Scientist: The target is a SnoaL-like protein from Bacillales, possibly just one domain of it. Where does our 70-residue minibinder sit?

Colleague: Across a helix and a neighbouring strand, whose edge pairs with the binder's own strand. All structures and binding effects here are computed, not measured.

Scientist: The target sequence is MYSYIHWHAFFKANTEDNVRKLLAKFEDVCETKVTQSVFERYWKDSSLYDVGFSTPLNKDEITEAVFSTLVISHKLAYTWEVTGPSISESGIWQFRGLTTNTKVTGIEWIQFRLETDS

The starting binder is MPKKFRFKSSDEGLEFLISHAEKVSRKMSLRRQVRFWKNAGEVFGQAEGVPPEIIRRAEEAYKRALERAN

A model of the two together, with the target as the first chain:
Amino acid sequence: MYSYIHWHAFFKANTEDNVRKLLAKFEDVCETKVTQSVFERYWKDSSLYDVGFSTPLNKDEITEAVFSTLVISHKLAYTWEVTGPSISESGIWQFRGLTTNTKVTGIEWIQFRLETDS
Amino acid sequence: MPKKFRFKSSDEGLEFLISHAEKVSRKMSLRRQVRFWKNAGEVFGQAEGVPPEIIRRAEEAYKRALERAN
């Protein structure tokens, strides 16, 4: 079961309010809802926030999860580097994508990851 | 600007994905199968690093789902 897509990003933002505005733009572009957001100023570069958040997926099979995630990711960016899907020795699927160029100014590095709920 | 997914995945992992998709999709309604395979075809039509045979299988699955839904 894959309830969420997990996102990790660096946002070009000066304040926490600007981070929240960028999350709202992400929601608008991707036509989804952001949940479980956490963010803090990035220690290596104070012009950035280190941002983690999730969006709903609700797929019980890896194949539906993969293709649905890729469809959503194309709303955000034109080009993605995709790793996986692959299965670990413990039977856990790994699937990730990364882009450094999105349609949302200020979101200039973002990664998605699939994680099983269990 | 061209849209693309650059898959850095093993052929074995992609084969497992498409084989699993074929099995799971048979349990879906015909409407859901059409939507699923349309999405897969759009992804693979914008992809690098996917063997042509896997792309062909997804395209054939879409055509079959459309035929059965009509």
């Amino acid at each position: 079961m894959y309830s969420y897509i997990h996102w990790h990003a660096f946002f070009k933002a000066n304040t926490e309010d600007n981070v929240r505005k960028l999350l709202a733009k992400f929601e608008d572009v991707c036509e989804t809802k952001v949940t479980q957001s956490v963010f803090e100023r990035y220690w290596k570069d104070s012009s950035l926030y280190d941002v983690g958040f999730s969006t709903p997926l609700n797929k019980d099979e890896i194949t539906e999860a993969v293709f649905s995630t890729l469809v959503i990711s194309h709303k955000l960016a034109y080009t993605w580097e995709v790793t996986g899907p692959s299965i670990s020795e413990s039977g856990i699927w790994q699937f990730r994508g990364l882009t450094t160029n999105t349609k949302v100014t200020g979101i200039e590095w973002i990664q998605f990851r699939l994680e099983t709920d269990s | 600007m061209p849209k693309k997914f650059r898959f850095k995945s093993s052929d074995e992992g992609l084969e497992f994905l498409i084989s699993h998709a074929e099995k799971v999709s048979r349990k879906m309604s015909l409407r859901r199968q059409v939507r699923f395979w349309k999405n897969a075809g759009e992804v693979f039509g914008q992809a690098e690093g996917v063997p042509p045979e896997i792309i062909r299988r997804a395209e054939e699955a879409y055509k079959r789902a459309l035929e059965r839904a009509n």

With phenylalanine in place of Met1, tryptophan in place of Phe5 and methionine in place of Ala21, would the binder lose grip?

Colleague: Yes, its predicted grip loosens greatly, and no reliable pose emerges. Binder Phe5 originally nestles among target Leu70, His74, Trp80 and Val82, while Ala21 meets target Thr63. Larger side chains may crowd either spot.

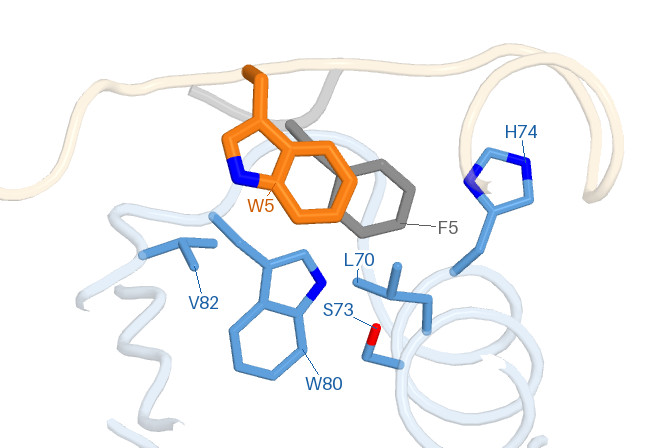
Tryptophan in place of Phe5 near target Leu70, His74 and Trp80, with the old side chain gray, the new orange and the target blue. In every panel, a dashed line is a polar contact in that particular model; some don't hold up in repeat predictions, and the text doesn't count them.

Scientist: Do glutamine in place of Lys3, tryptophan in place of Val24 and lysine in place of Asn39 favour binding or disfavour it?

Colleague: They disfavour it, the prediction says. The original residues touch target His74 and Tyr78, Glu61, and Val71, respectively. Their successors cannot be placed confidently, so the cause is unclear.

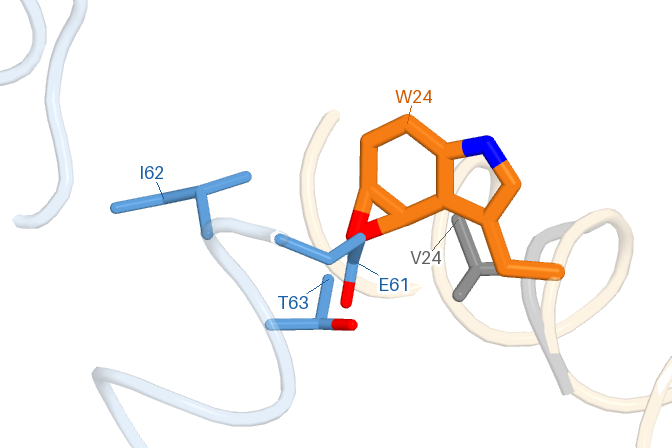
Tryptophan in place of Val24, near target Glu61, Ile62 and Thr63.

Scientist: Would you expect glutamate in place of Arg6, methionine in place of Ala21 and histidine in place of Arg32 to help engagement?

Colleague: No, they are expected to hinder it. The pose is uncertain, but glutamate might repel target Glu81, and histidine probably cannot sustain Arg32's salt bridge to target Glu64.

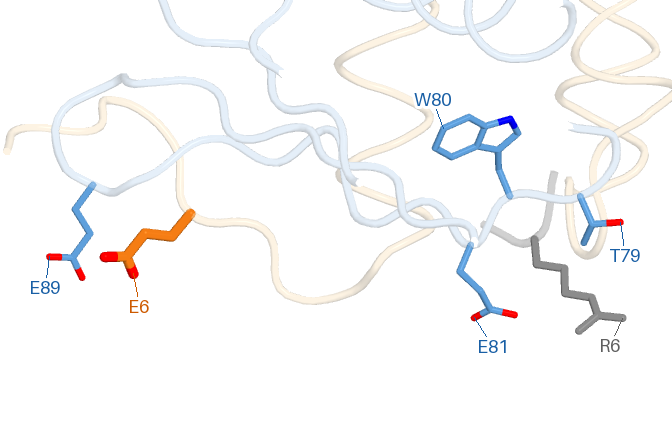
Glutamate in place of Arg6, overlaid on the earlier pose near target Trp80 and Glu81.

Scientist: Is valine in place of Lys4, with glycine in place of Arg6 and tryptophan in place of Phe16, a gain, a loss or neutral?

Colleague: A predicted gain, and this becomes the working design. Trp16 keeps the contact with target Trp93 and adds Ile62, plausibly burying more nonpolar surface. Val4 meets target His74 and retains the backbone hydrogen bond to Trp80, though not to Tyr78. Gly6 preserves the strand pairing, but both it and binder Lys8 lose target Glu81.

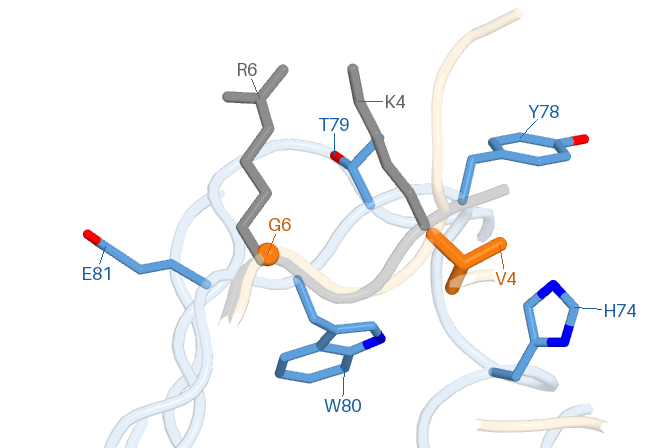
Valine in place of Lys4 and glycine in place of Arg6, near target His74, Trp80 and Glu81.

Scientist: Say whether asparagine in place of Phe7 and isoleucine in place of Phe36 raise binding.

Colleague: They don't; they lower predicted binding. Asn7 gives up target Leu70 and Val82, and Ile36 no longer reaches target Phe67. The binder shifts and loses part of its strand pairing, suggesting that the rings help hold it in position.

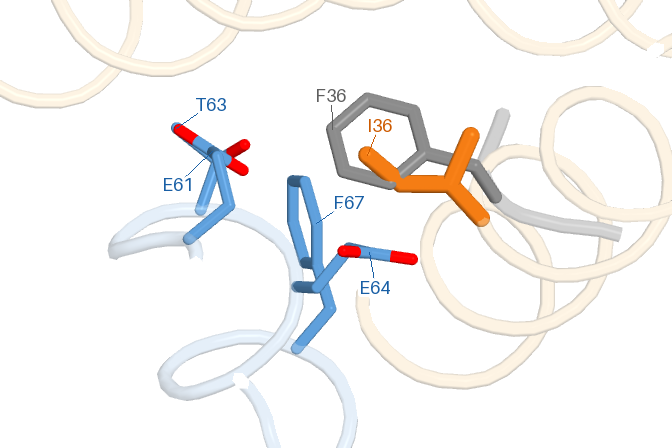
Isoleucine in place of Phe36, near target Thr63, Glu64 and Phe67.

Scientist: How does predicted affinity change with lysine in place of Val4 and lysine in place of Arg32?

Colleague: It falls sharply, leaving no dependable pose. In the working design, Arg32 bridges target Asp60 and Glu64. Lysine keeps the charge but lacks arginine's broad, forked tip, which may matter, though losing Val4 against target His74 could contribute.

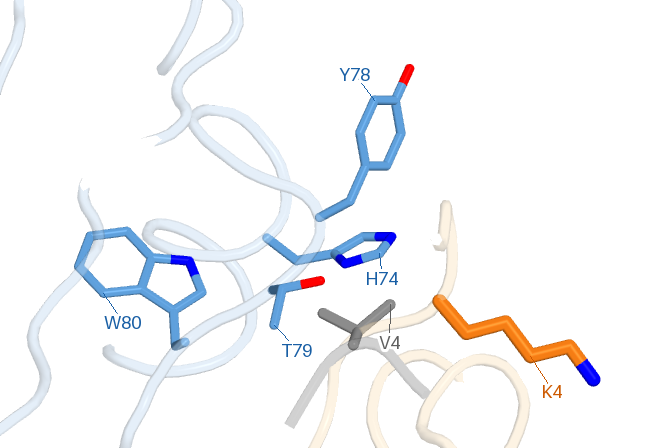
Lysine in place of Val4, near target His74 and Trp80.

Scientist: With lysine in place of Ala21 and leucine in place of Phe36, would the binder lose grip?

Colleague: Yes, its modelled grip loosens greatly, and its placement is unresolved. Both original residues lie against target Thr63, with Phe36 also covering target Glu64 and Phe67. A long, charged chain may fit poorly there, and leucine offers less surface.

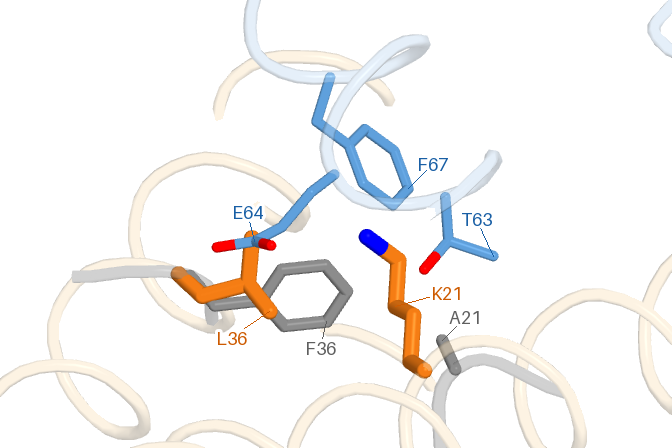
Lysine in place of Ala21 and leucine in place of Phe36, overlaid on the earlier pose near target Thr63 and Phe67.

Scientist: Do phenylalanine in place of Arg32 and methionine in place of Gln46 favour binding?

Colleague: They strongly disfavour it in the prediction, which offers no trustworthy pose. Gln46 only grazes target His74, so the likelier cause is removing the positive charge beside target Asp60 and Glu64.

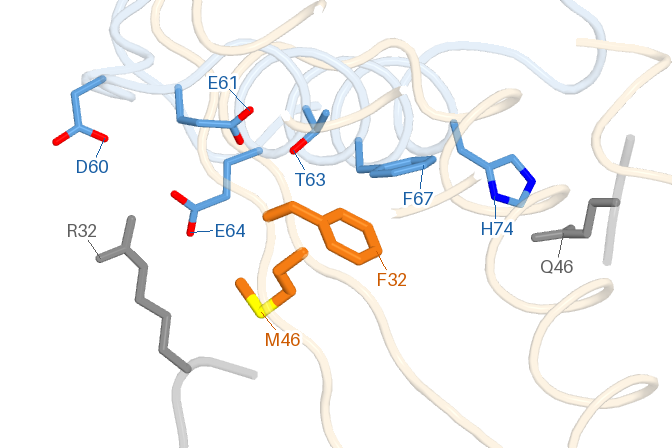
Phenylalanine in place of Arg32 and methionine in place of Gln46, overlaid on the earlier pose near target Asp60, Glu64 and His74.

Scientist: Should arginine in place of Gly6, alanine in place of Glu12 and alanine in place of Gly41 help engagement?

Colleague: Yes, they are predicted to help greatly, making this the working design. The contacts don't explain it: Arg6 makes the same backbone bonds to target Trp80 and Val82, and neither alanine steadily touches the target. Replacing flexible glycines may stabilise the binder's strand and second helix.

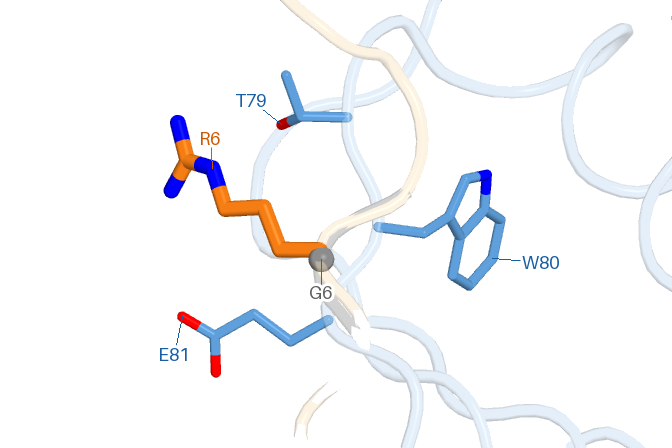
Arginine in place of Gly6, near target Thr79, Trp80 and Glu81.

Scientist: Label isoleucine in place of Phe7, with glycine in place of Ala40, as gain, loss or neutral.

Colleague: A large predicted loss, with no settled pose. Phe7 rests on target Leu70 and Val82, and Ala40 on target Phe67. Both replacements shrink nonpolar side chains, and glycine may also loosen the helix.

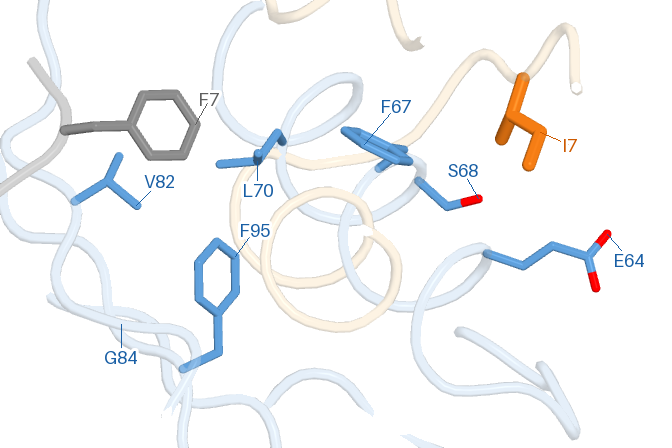
Isoleucine in place of Phe7, overlaid on the earlier pose near target Leu70 and Val82.

Scientist: Do leucine in place of Val4, leucine in place of Phe5 and methionine in place of Phe36 raise binding?

Colleague: They don't; computed binding drops. Leu4 loses the backbone bond to target Trp80, Leu5 keeps only that tryptophan from the ring's former pocket, and Met36 lets go of target Thr63. Being hydrophobic seems insufficient without the matching shape.

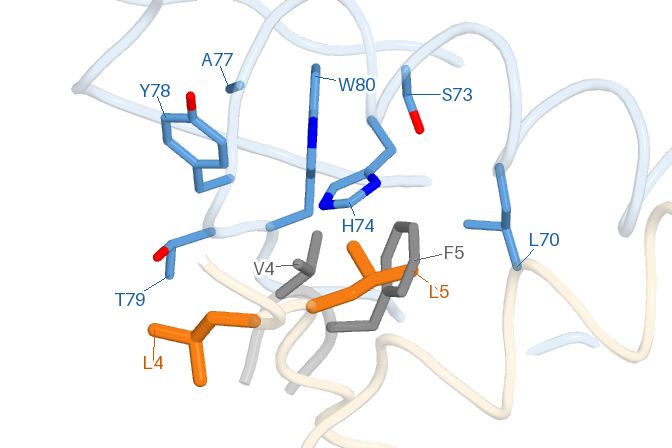
Leucines in place of Val4 and Phe5, near target Leu70, His74 and Trp80.

Scientist: Describe the change in predicted affinity with alanine in place of Val4 and glutamate in place of Gly13.

Colleague: It rises, and this becomes the working design. Ala4 preserves valine's contacts with target His74 and Trp80. Glu13 only brushes target Gly84, Pro85 and Ser86, while binder Lys8 gains target Thr83. Removing another helical glycine may steady the fold.

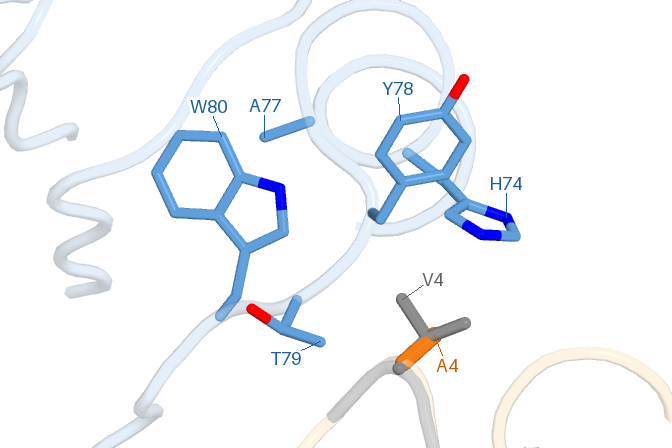
Alanine in place of Val4, near target His74 and Trp80.

Scientist: With aspartate in place of Ser9 and leucine in place of Val43, would the binder lose grip?

Colleague: Yes, its predicted grip loosens markedly. Leu43 adds target Val71 to Phe67 and Leu70, but Asp9 loses serine's hydrogen bond to the backbone of target Gly84. Binder Lys8 also loses target Val82 and Thr83, so disruption of this loop may outweigh the added packing.

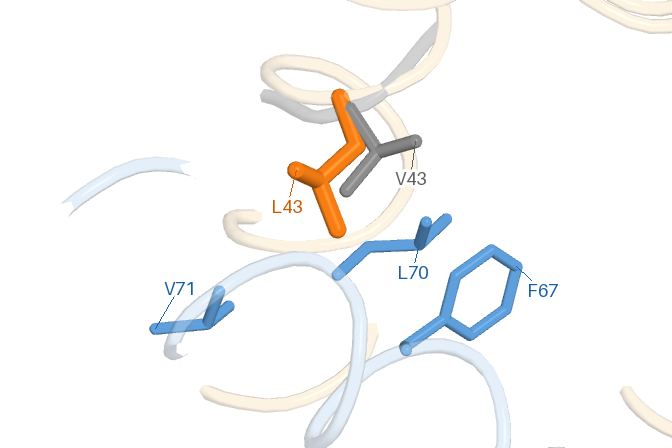
Leucine in place of Val43, near target Phe67, Leu70 and Val71.

Scientist: Do tyrosines in place of Glu13 and Arg32 favour binding or disfavour it?

Colleague: They heavily disfavour modelled binding. Tyr13 settles against target Ser86, Ile87 and Trp93, but Tyr32 finds no lasting partner. The new packing apparently cannot repay the lost salt bridges to target Asp60 and Glu64.

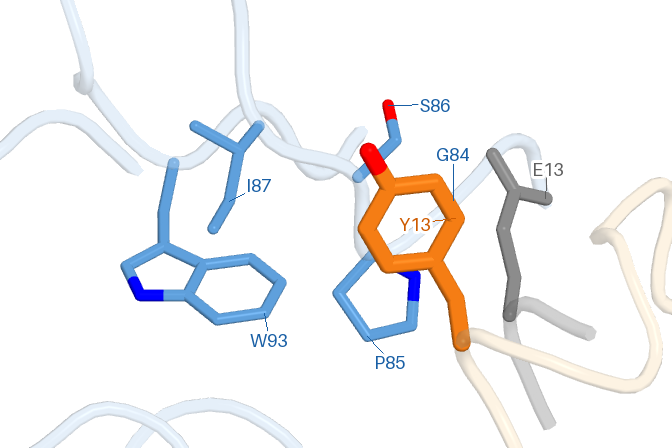
Tyrosine in place of Glu13, near target Ser86, Ile87 and Trp93.

Scientist: Would you expect leucine in place of Phe7 and valine in place of Arg32 to help engagement?

Colleague: No, they are expected to hinder it severely. Leu7 keeps target Val82 but loses Leu70. Val32, short and uncharged, merely skims target Glu64 and cannot form arginine's salt bridges.

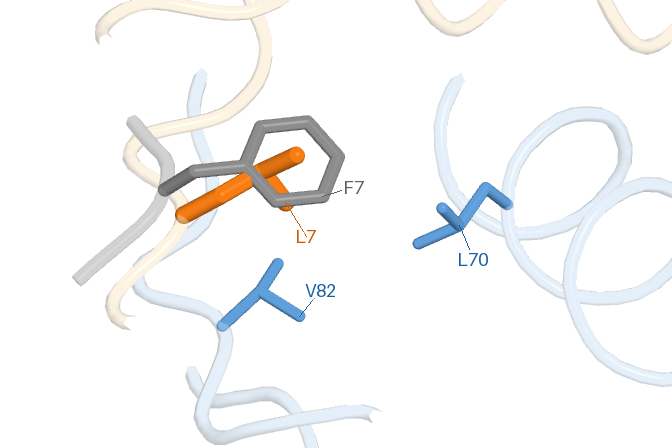
Leucine in place of Phe7, near target Leu70 and Val82.

Scientist: Gain, loss or neutral for glutamate in place of Ala4, histidine in place of Leu17 and arginine in place of Phe44?

Colleague: A large computed loss, without a credible pose. Leu17 and Phe44 both lean on target Phe67, and polar or charged side chains probably suit that oily patch poorly.

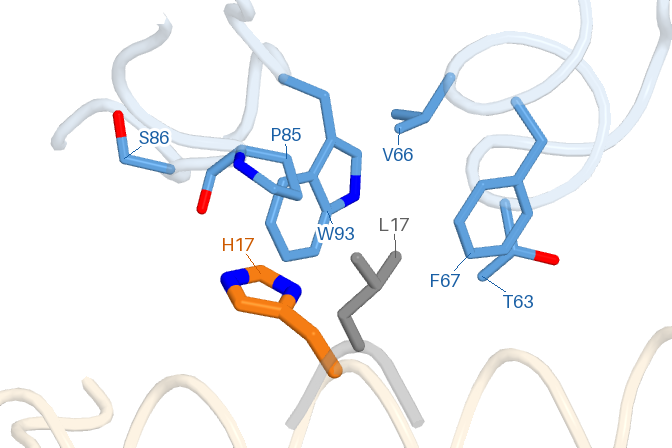
Histidine in place of Leu17, overlaid on the earlier pose near target Thr63, Phe67 and Pro85.

Scientist: Say whether glutamine in place of Phe5, glutamate in place of Arg32 and valine in place of Ala40 raise binding.

Colleague: They don't; predicted binding falls steeply. The pose is doubtful, but glutamine removes the ring beside target Trp80, glutamate could repel target Asp60 and Glu64, and valine might crowd target Phe67.

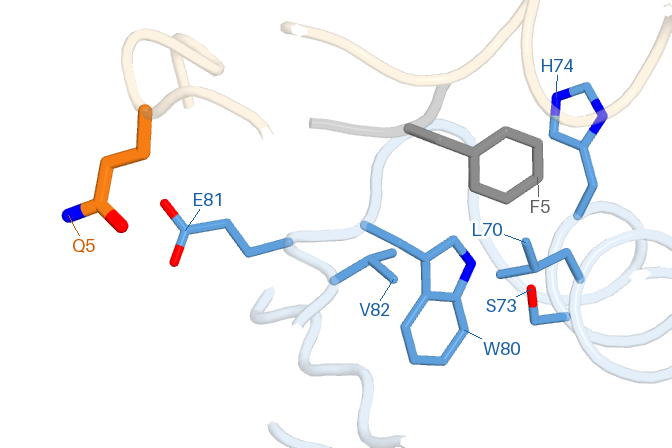
Glutamine in place of Phe5, overlaid on the earlier pose near target Leu70, His74 and Trp80.

Scientist: What happens to predicted affinity with glycine in place of Phe5, phenylalanine in place of Glu13 and arginine in place of Leu17?

Colleague: It plunges, and the binder has no clear placement. Glycine would vacate Phe5's pocket, while arginine would bring charge where Leu17 meets target Thr63, Phe67 and Pro85. Phe13's own effect cannot be separated.

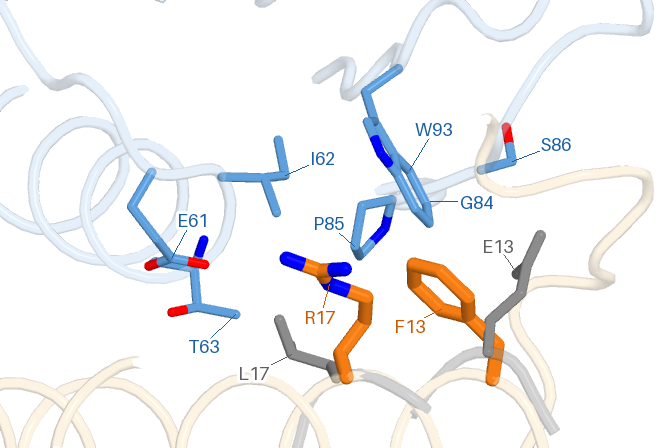
Arginine in place of Leu17 and phenylalanine in place of Glu13, overlaid on the earlier pose near target Thr63, Pro85 and Trp93.

Scientist: With tyrosines in place of Pro2 and Lys3, and glutamine in place of Phe44, would the binder lose grip?

Colleague: Yes, its predicted grip loosens greatly. Tyr2 loses proline's contact with target Thr79, and Tyr3, like lysine, hardly reaches the target. Gln44 still meets target Phe67, but an amide is probably a poorer partner than a ring.

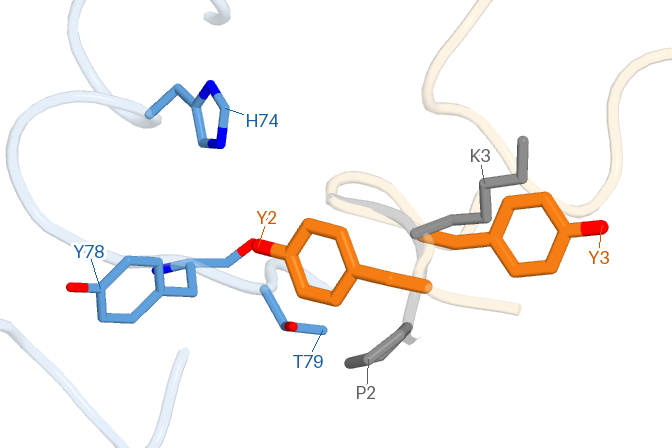
Tyrosines in place of Pro2 and Lys3, near target Tyr78 and Thr79.

Scientist: Which design comes out best overall?

Colleague: The one carrying Ala4, Ala12, Glu13, Trp16 and Ala41, with Arg6 restored. It is predicted to bind far better than the start, with a confidently modelled interface. Its sequence is MPKAFRFKSSDAELEWLISHAEKVSRKMSLRRQVRFWKNAAEVFGQAEGVPPEIIRRAEEAYKRALERAN

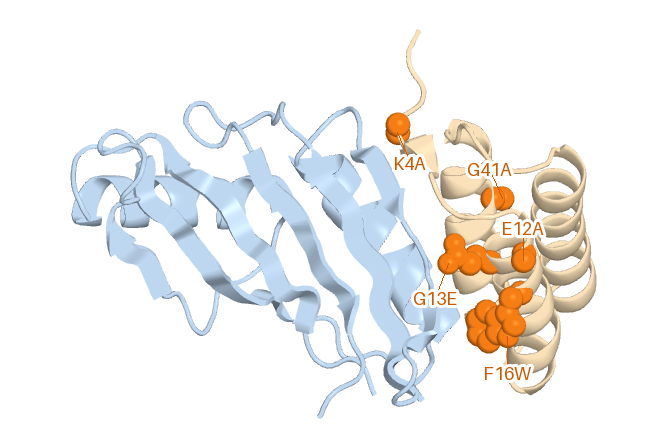
The final complex, with the target pale blue, the binder pale orange and side chains that differ from the start as orange spheres.

Scientist: So what does this target want from a binder?

Colleague: The predictions favour a strand paired with target Trp80 and Val82, with binder Phe5 and Phe7 covering target Leu70 and Val82, and Ser9 hydrogen-bonded to target Gly84. They favour nonpolar Leu17, Phe36, Val43 and Phe44 around target Phe67, Trp16 against target Ile62 and Trp93, and Arg32 bridging target Asp60 and Glu64. Small side chains seem to suit binder positions 4, 21 and 40.

They argue against trading away the rings at binder positions 5, 7, 36 and 44, putting charge into the nonpolar patch, or leaving glycine at positions 6, 13 and 41. Every design that replaces Arg32 fares worse, even with lysine. Because the replacements always come in groups, each position's preference remains an inference.